Fitting an antibody to the autoproteolytic subunit of DNA polymerase V

A protein surface made of strands and loops poses two chemical problems at once. Its nonpolar side chains need a partner of matching shape, while its polar groups need new hydrogen bonds for any they lose with water. Here the surface belonged to the autoproteolytic subunit of translesion error-prone DNA polymerase V from Betaproteobacteria, and the binder was an antibody Fv. All structures and changes in binding were predicted by computation, and none was checked by measurement.

Target sequence: MSLDAHLVEHREATFFARVAGDSMTGFGIHDGDLLVVDRAREAADRSVVIAVVDGEFTVKQLCRLPEGVLLRACGQGHGDILVTAEQNLTIWGVVRWAIHRV

Starting antibody: VH: EVQLQQSGPGLVKPSQTLSLTCAISGDSDPGELALWNWIRQSPSRGLEWLGRTSLLNPDWNDYAVSVKSRITINPDTSKNQFSLQLNSVTPEDTAVYYCARFEVLLRYDGPIITDSVWGQGTMVTVSS VL: QAVVTQPASVSGSPGQSITISCTGTSSDIGNYKDISWYQQHPGKAPKLIIYEVSKRPSGISYRFSGSKSGNTASLTISGLQAEDEANYYCSSSGSGLSFGGGTKVTVL

Structure prediction before any mutation:
Amino acid sequence: MSLDAHLVEHREATFFARVAGDSMTGFGIHDGDLLVVDRAREAADRSVVIAVVDGEFTVKQLCRLPEGVLLRACGQGHGDILVTAEQNLTIWGVVRWAIHRV
Amino acid sequence: EVQLQQSGPGLVKPSQTLSLTCAISGDSDPGELALWNWIRQSPSRGLEWLGRTSLLNPDWNDYAVSVKSRITINPDTSKNQFSLQLNSVTPEDTAVYYCARFEVLLRYDGPIITDSVWGQGTMVTVSS
Amino acid sequence: QAVVTQPASVSGSPGQSITISCTGTSSDIGNYKDISWYQQHPGKAPKLIIYEVSKRPSGISYRFSGSKSGNTASLTISGLQAEDEANYYCSSSGSGLSFGGGTKVTVL
């Protein structure tokens, strides 16, 4: 089995991005990791996504709540974004893999 | 290594549309996420960011408030280039226009710009 | 249009250290995560020399250092050399990019 065939489901809609910082270790994502991001996949509840809120890129867990969409960091309450009606949210893709070099 | 080559006319009459193109060549590493920007510079305004787009998400744009009603930035992934159109120009739009690639790292609370590659600049004069 | 303010000029003698300030409102500098500095020689495009307040891209001399305190970001150039004579711009990113008005550095 090639890693490419296993990791990359939608080739023309897949891109890679590097991560900085350690605020996402609760998602298993560490500083310097290479993310495999699928732009063709619809984000489900609890998906880890690359989102843009008012022009600012972020990596969060998407949570669907009765009052709207919450973009969670890996910890309770800290760094979370409750998306309001005044904000522009774009989901750039669903994070499928984090590749960590040991 | 990525290189940017600008093209477009250097003289535009008032009320017309300024139109510039930025051609992208060279290779980048697969893990590099980049945004593609237009920035202008004049003696009276200094450096002024106009907007940005993505070749990965070509329907997405982010424009400076000061020009949002007049600007369009179009990515063209098939030609590996992106363009600027600025409508209804006045002499105050006279400037050197730059295209720029900004490489970013993702963070939970916003991206970090870690590198930039700029075009050579195009002097655009708006005069009758 | 620029949200941040820089001095128009700063000068120093070869070998000295100089500091350029970049001051904004409490919401412009204090809250920004990515404060950058660009160097621009006459007739050339700007070049990124500091990002994320204090980090240097590859190939940038250790003589360039950055810091932030409250609503003010600072660029320090130590061991001033003739080739440091240029314009320097601070920049902050939020919902877009903002540039300071620029500071001309003169080496005496």
């Amino acid at each position: 089995m090639s890693l490419d065939a296993h990791l990359v489901e939608h080739r023309e809609a897949t891109f890679f991005a590097r991560v900085a910082g350690d605020s996402m270790t609760g998602f298993g994502i560490h500083d310097g990791d290479l993310l495999v991001v699928d732009r063709a996949r619809e984000a489900a509840d609890r998906s880890v996504v690359i989102a843009v809120v008012d022009g600012e890129f972020t990596v969060k867990q998407l949570c669907r709540l009765p009052e709207g969409v919450l973009l969670r960091a890996c910890g309770q309450g800290h760094g979370d974004i409750l998306v309001t009606a005044e904000q522009n949210l774009t989901i750039w893709g669903v994070v499928r893999w984090a590749i960590h070099r040991v | 290594e990525v290189q940017l080559q600008q093209s477009g006319p250097g003289l535009v009459k008032p009320s017309q549309t300024l139109s510039l193109t930025c051609a992208i060549s060279g290779d980048s590493d697969p893990g590099e996420l980049a945004l593609w920007n237009w920035i202008r510079q004049s003696p009276s305004r200094g450096l002024e960011w106009l907007g940005r787009t993505s070749l990965l998400n070509p329907d997405w744009n982010d424009y400076a408030v000061s020009v949002k009603s007049r600007i369009t930035i179009n990515p063209d992934t098939s030609k590996n280039q992106f363009s600027l159109q600025l409508n209804s120009v006045t002499p105050e739009d006279t400037a050197v226009y730059y295209c720029a690639r900004f490489e970013v790292l993702l963070r939970y609370d916003g991206p970090i710009i870690t590198d930039s590659v700029w075009g050579q600049g195009t002097m655009v004069t708006v005069s009758s | 249009q620029a949200v941040v303010t820089q001095p128009a000029s700063v000068s120093g003698s070869p070998g000295q250290s100089i500091t350029i300030s970049c001051t904004g409102t409490s919401s412009d500098i204090g809250n920004y995560k990515d404060i950058s500095w660009y160097q621009q020689h006459p007739g050339k495009a700007p070049k990124l020399i500091i990002y994320e307040v204090s980090k240097r891209p590859s190939g940038i001399s250790y003589r360039f250092s950055g810091s932030k305190s409250g609503n003010t970001a600072s660029l320090t150039i130590s061991g001033l050399q003739a080739e440091d004579e240029a314009n320097y711009y601070c920049s902050s990113s939020g919902s877009g990019l903002s540039f300071g008005g620029g500071t001309k550095v003169t080496v005496l």

HC and LC mark residues of the heavy and light chains, each numbered sequentially, and residues without a prefix belong to the target. Each mutant was made from and compared with the reference, the best design up to that point. At first this was the starting antibody, which could not be placed reliably on the target.

The first mutant combined HC L33F, HC L56F and LC G94Y, putting aromatic rings at positions with no assignable contacts. Carrying these mutations, the antibody was predicted to bind more weakly than the reference. Its placement remained uncertain, so no contact explained the loss.

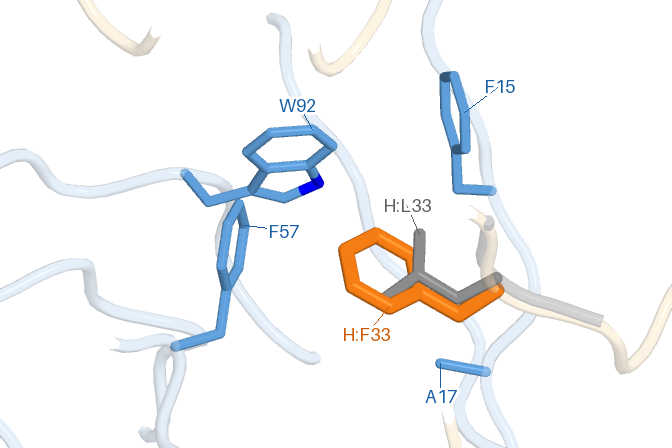
HC L33F is shown near F15, A17, F57 and W92, with the old side chain gray, the new one orange and target residues blue. The close-ups each come from a single predicted structure, whose polar contacts are dashed; the text goes by what most predictions agree on, which may be fewer bonds.

HC P30A, HC R107K and HC D109S shortened side chains in CDR-H1 and CDR-H3, again with no known partners. Under these mutations, the interface was expected to weaken. No dependable binding geometry emerged to suggest why, and the starting antibody was retained.

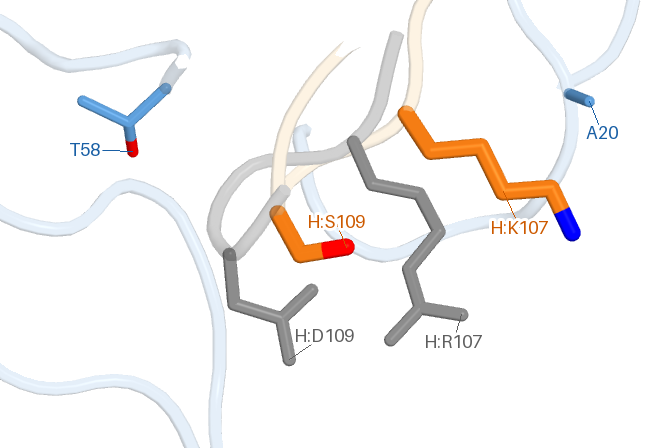
HC R107K and HC D109S are shown with target A20 and T58.

HC L105H and HC Y108H put two histidines into the still unplaced CDR-H3. This mutant far outperformed the reference in predicted binding and replaced it. A defined complex appeared, in which HC H105 lay against R18 and A20. HC H108 rested on M24, hydrogen-bonded to S23 and H78 through its side chain, and bonded to S23, T58 and V59 through its backbone. Compact polar rings plausibly suited this partly polar surface, although neither mutation was tested alone.

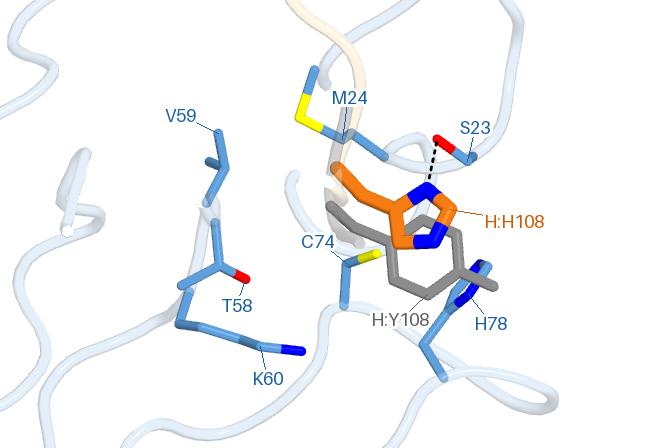
HC Y108H is shown among target residues including S23, M24, T58, V59 and H78.

HC G110L added a branched side chain to a glycine that only grazed F57. The computed outcome was a large loss of binding. The mutant no longer settled convincingly on the target, suggesting that the loop needed either the small size of glycine or its unusual backbone freedom.

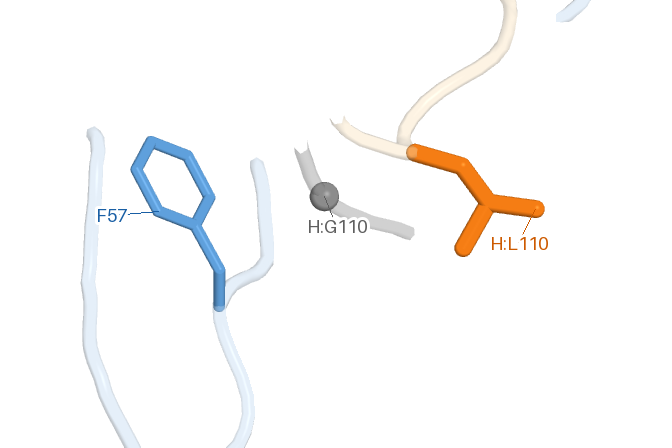
HC G110L is overlaid on the reference complex beside target F57.

HC S54T added a methyl group to a CDR-H2 serine that lay against W92. With it, the antibody was predicted to be a weaker binder than the reference. The threonine held no lasting contact, and CDR-H3 adjusted, with HC L106 moving from A17 to V59 and HC H108 losing its bond to T58. Branching seemed to fit poorly in CDR-H2 as that loop then stood.

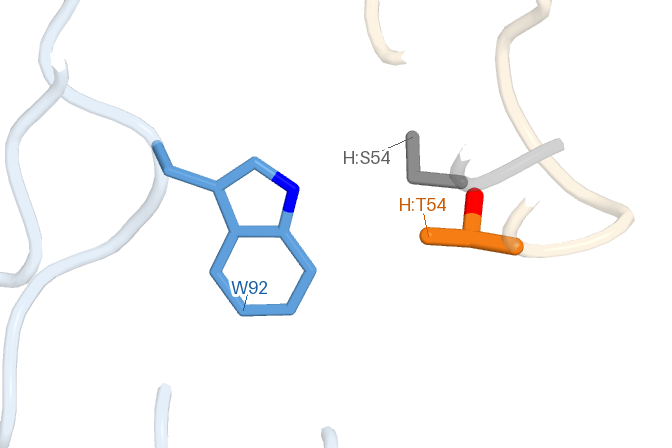
HC S54T is shown beside target W92.

HC R107P and HC G110D replaced an arginine that brushed A20, S23, M24 and V59, and the glycine near F57. Under this pair, the modelled interface became much weaker, and its geometry was no longer defined. Proline removes a backbone hydrogen-bond donor, and aspartate is bulkier and less flexible than glycine, so either could have disturbed CDR-H3.

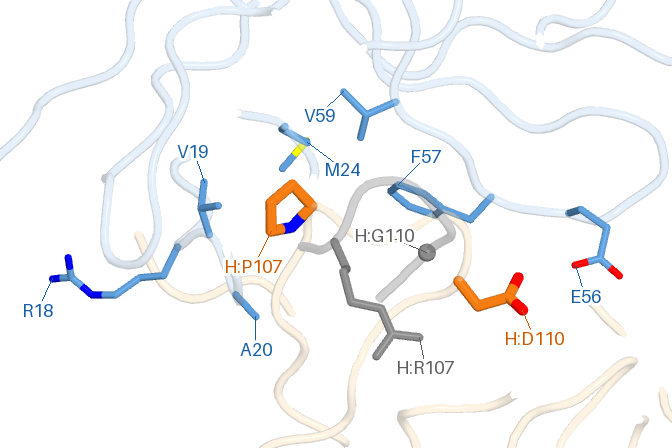
HC R107P and HC G110D are overlaid on the reference complex near target A20, M24, E56, F57 and V59.

HC L33I, HC G110R and LC S95V altered a leucine resting on F15 and A17, the same glycine, and a serine at the edge of E56. This mutant fell far short of the reference in predicted binding and had no reliable placement. The cause could not be isolated, but leucine, aspartate and arginine at HC position 110 had now all accompanied the same collapse.

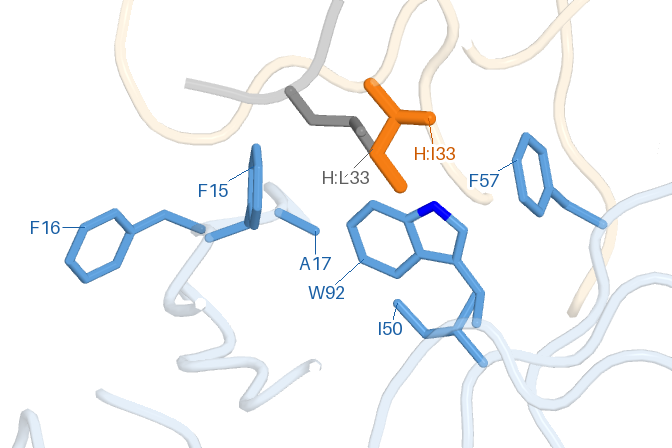
HC L33I is shown with target F15, F16, A17, I50, F57 and W92.

HC D29N, HC V104P and LC G96K changed three residues that had no persistent contact with the target. The predicted outcome was a gain in binding, and all three were carried forward. LC K96 hydrogen-bonded to the backbone of D54 and lay against G55, whereas HC P104 only skimmed R18 and HC N29 stayed unengaged. Elsewhere, HC E32 gained contact with F16 and a salt bridge to R18, although HC H108 lost its bonds to T58 and V59. A long, positive side chain may have suited the acidic loop around D54, but the credit belonged to the set.

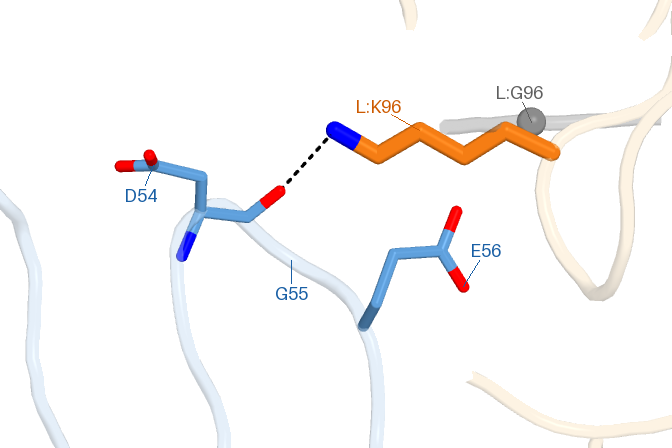
LC G96K is shown beside target D54, G55 and E56.

HC G31T changed a CDR-H1 glycine whose backbone was hydrogen-bonded to that of F16. Carrying it, the antibody was predicted to bind more strongly, and it became the reference. Threonine preserved the bond and added side-chain contact with F16, probably burying more surface at an already aligned position. HC L33 also gained contact with F15, and HC S54 and HC N57 met W92 as HC L56 left it.

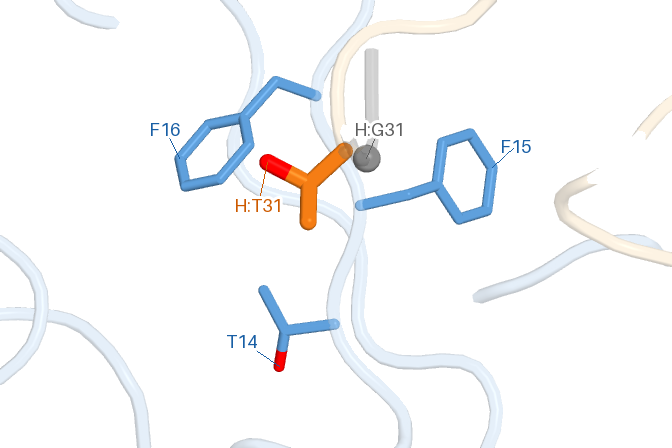
HC G31T is shown alongside target T14, F15 and F16.

HC I112V trimmed a side chain that made glancing contact with A20. Under this mutation, the modelled interface became neither stronger nor weaker, and the isoleucine was kept. Valine touched A20 just as lightly, so the missing carbon apparently contributed little.

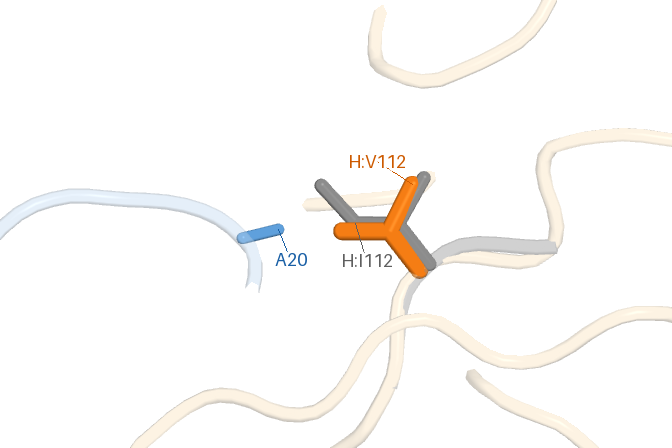
HC I112V is shown next to target A20.

HC R52P, HC L56Y and HC P111F came together. The arginine had bonded to the backbone of G55, the leucine had touched F15 and bonded through its backbone to R39, and the proline had grazed E56 and F57. The mutant greatly underperformed the reference in computed binding. The antibody shifted, leaving HC P52 unengaged and HC Y56 scarcely reaching F15, while CDR-H1 lost packing against F15, F16 and A17. Firmer contact between HC F111 and F57 evidently did not compensate.

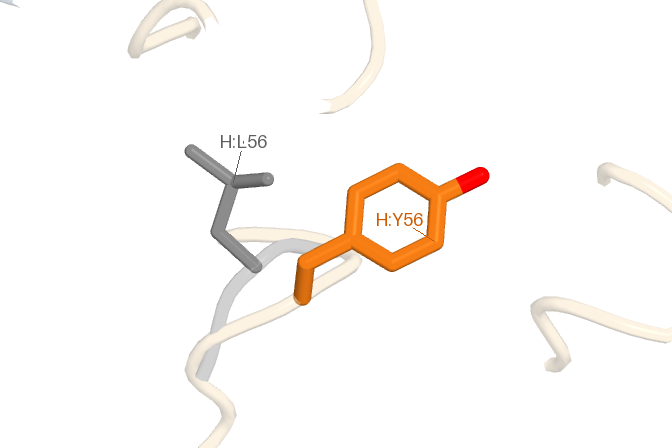
HC L56Y is shown with the reference overlaid on the mutant's pose and no target residue near enough to draw.

HC H108F replaced the histidine that hydrogen-bonded to S23 and H78 and also touched K60 and A73. The predicted outcome was no real change in binding, so histidine stayed. Phenylalanine lost the side-chain hydrogen bonds but lay against S23 and M24, with its backbone bonding to S23, T58 and K60. Packing and backbone bonds thus seemed able to substitute for the polar ring's interactions.

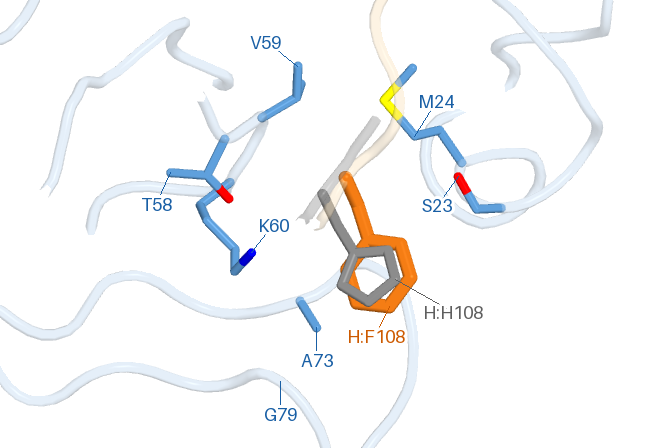
HC H108F is shown among target residues including S23, M24, T58, K60 and A73.

HC E32G, HC S54D and HC P111T replaced the glutamate that engaged F16 and R18, the serine on W92, and the proline near E56 and F57. Carrying them, the antibody was expected to be a much weaker binder than the reference. HC T111 gained hydrogen bonds to E56, but the R18 salt bridge vanished, HC D54 hardly reached W92, and HC N57 and HC W60 lost that ring. Removing an ion pair and putting a charge beside an aromatic surface were both plausible costs.

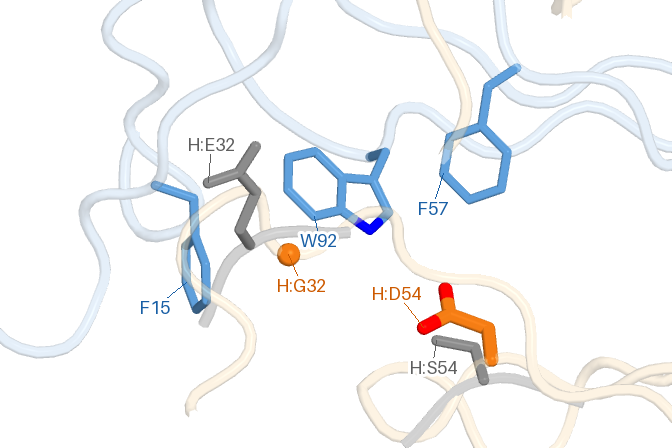
HC E32G and HC S54D are shown near target F15, F57 and W92, with the reference overlaid on the mutant's pose.

HC S54T returned in company with HC N57G and HC D59K. The serine and asparagine had both rested on W92, while the aspartate had no stable partner. This mutant outperformed the reference in predicted binding and took its place. HC T54 and HC R52 now lay against F57, HC L56 regained W92, and HC W60 reached V52. HC G57 made no lasting contact, and HC K59 only brushed T90. Because threonine alone had been unfavorable earlier, its fit probably depended on context, perhaps on the nearby glycine letting CDR-H2 repack.

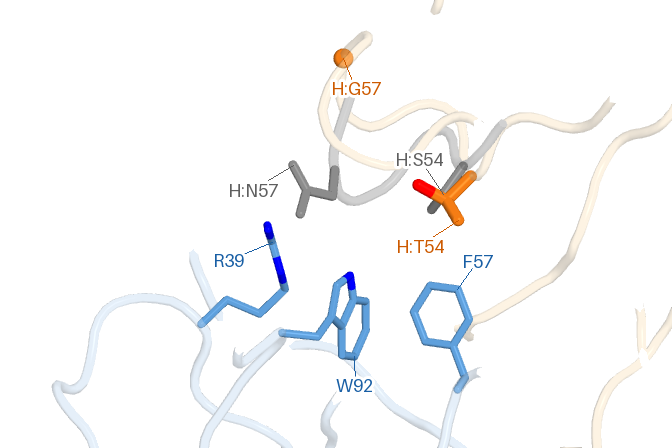
HC S54T and HC N57G are shown with target R39, F57 and W92.

HC L33A, HC L56R and HC R107T changed a leucine contacting A17, F57 and W92, another contacting F15, R39 and W92, and an arginine that touched A20 and paired with the V59 backbone. Under these mutations, the interface was predicted to weaken, and the reference stood. The antibody shifted, HC A33 kept only its backbone bond to F16, and HC T31 lost its hold on that residue. HC R56 met E12 and F16 but approached the like charge of R11, while HC T107 made only faint contacts. Lost nonpolar packing and charge repulsion may both have contributed.

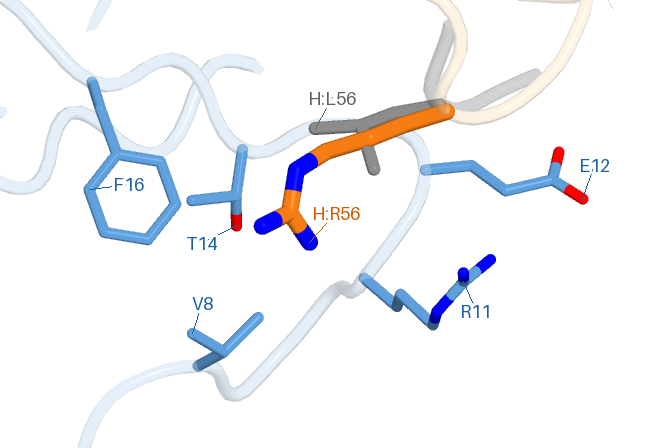
HC L56R is shown near target R11, E12, T14 and F16, with the reference overlaid on the mutant's pose.

The best design overall carried HC D29N, HC G31T, HC S54T, HC N57G, HC D59K, HC V104P, HC L105H, HC Y108H and LC G96K. It had a confidently modelled interface and was predicted to bind far better than the starting antibody.

Final antibody: VH: EVQLQQSGPGLVKPSQTLSLTCAISGDSNPTELALWNWIRQSPSRGLEWLGRTTLLGPKWNDYAVSVKSRITINPDTSKNQFSLQLNSVTPEDTAVYYCARFEPHLRHDGPIITDSVWGQGTMVTVSS VL: QAVVTQPASVSGSPGQSITISCTGTSSDIGNYKDISWYQQHPGKAPKLIIYEVSKRPSGISYRFSGSKSGNTASLTISGLQAEDEANYYCSSSGSKLSFGGGTKVTVL

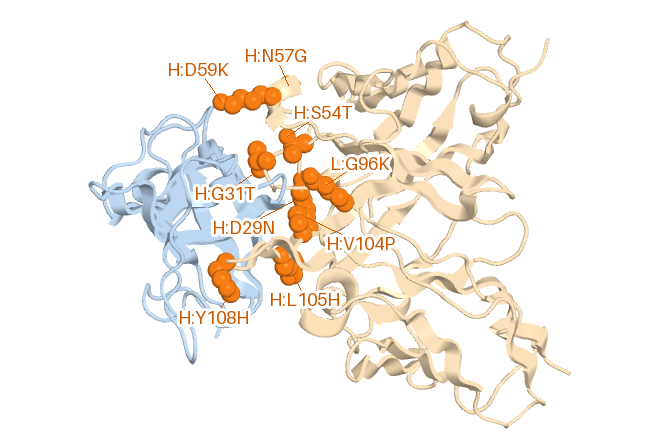
The final complex is shown with the target pale blue, the antibody pale orange and the side chains that differ from the start as orange spheres.

The predictions favored a binder that paired with the backbone of the target's strands and covered the nonpolar side chains nearby. HC T31 and HC L33 bonded to the backbone of F16, HC L106 to that of R18 and A20, and HC R107 to that of V59. Leucines at HC 33, 35, 56 and 106, with HC W60, covered the surface formed by F15, I50, V52, F57 and W92. Around these, the preferred residues were threonine at HC 31, glutamate at HC 32 facing R18, histidine at HC 105, and histidine or phenylalanine at HC 108 beside S23. The long basic side chains of HC R52 and LC K96 met G55, and LC S95 hydrogen-bonded to E56.

The predictions argued most clearly against replacing HC G110, and they supported threonine at HC 54 only alongside other CDR-H2 changes. More tentatively, because the mutations came in groups, they disfavored proline at HC 52 or 107, loss of the acid at HC 32, an acid at HC 54, and replacement of the leucines at HC 33 and 56.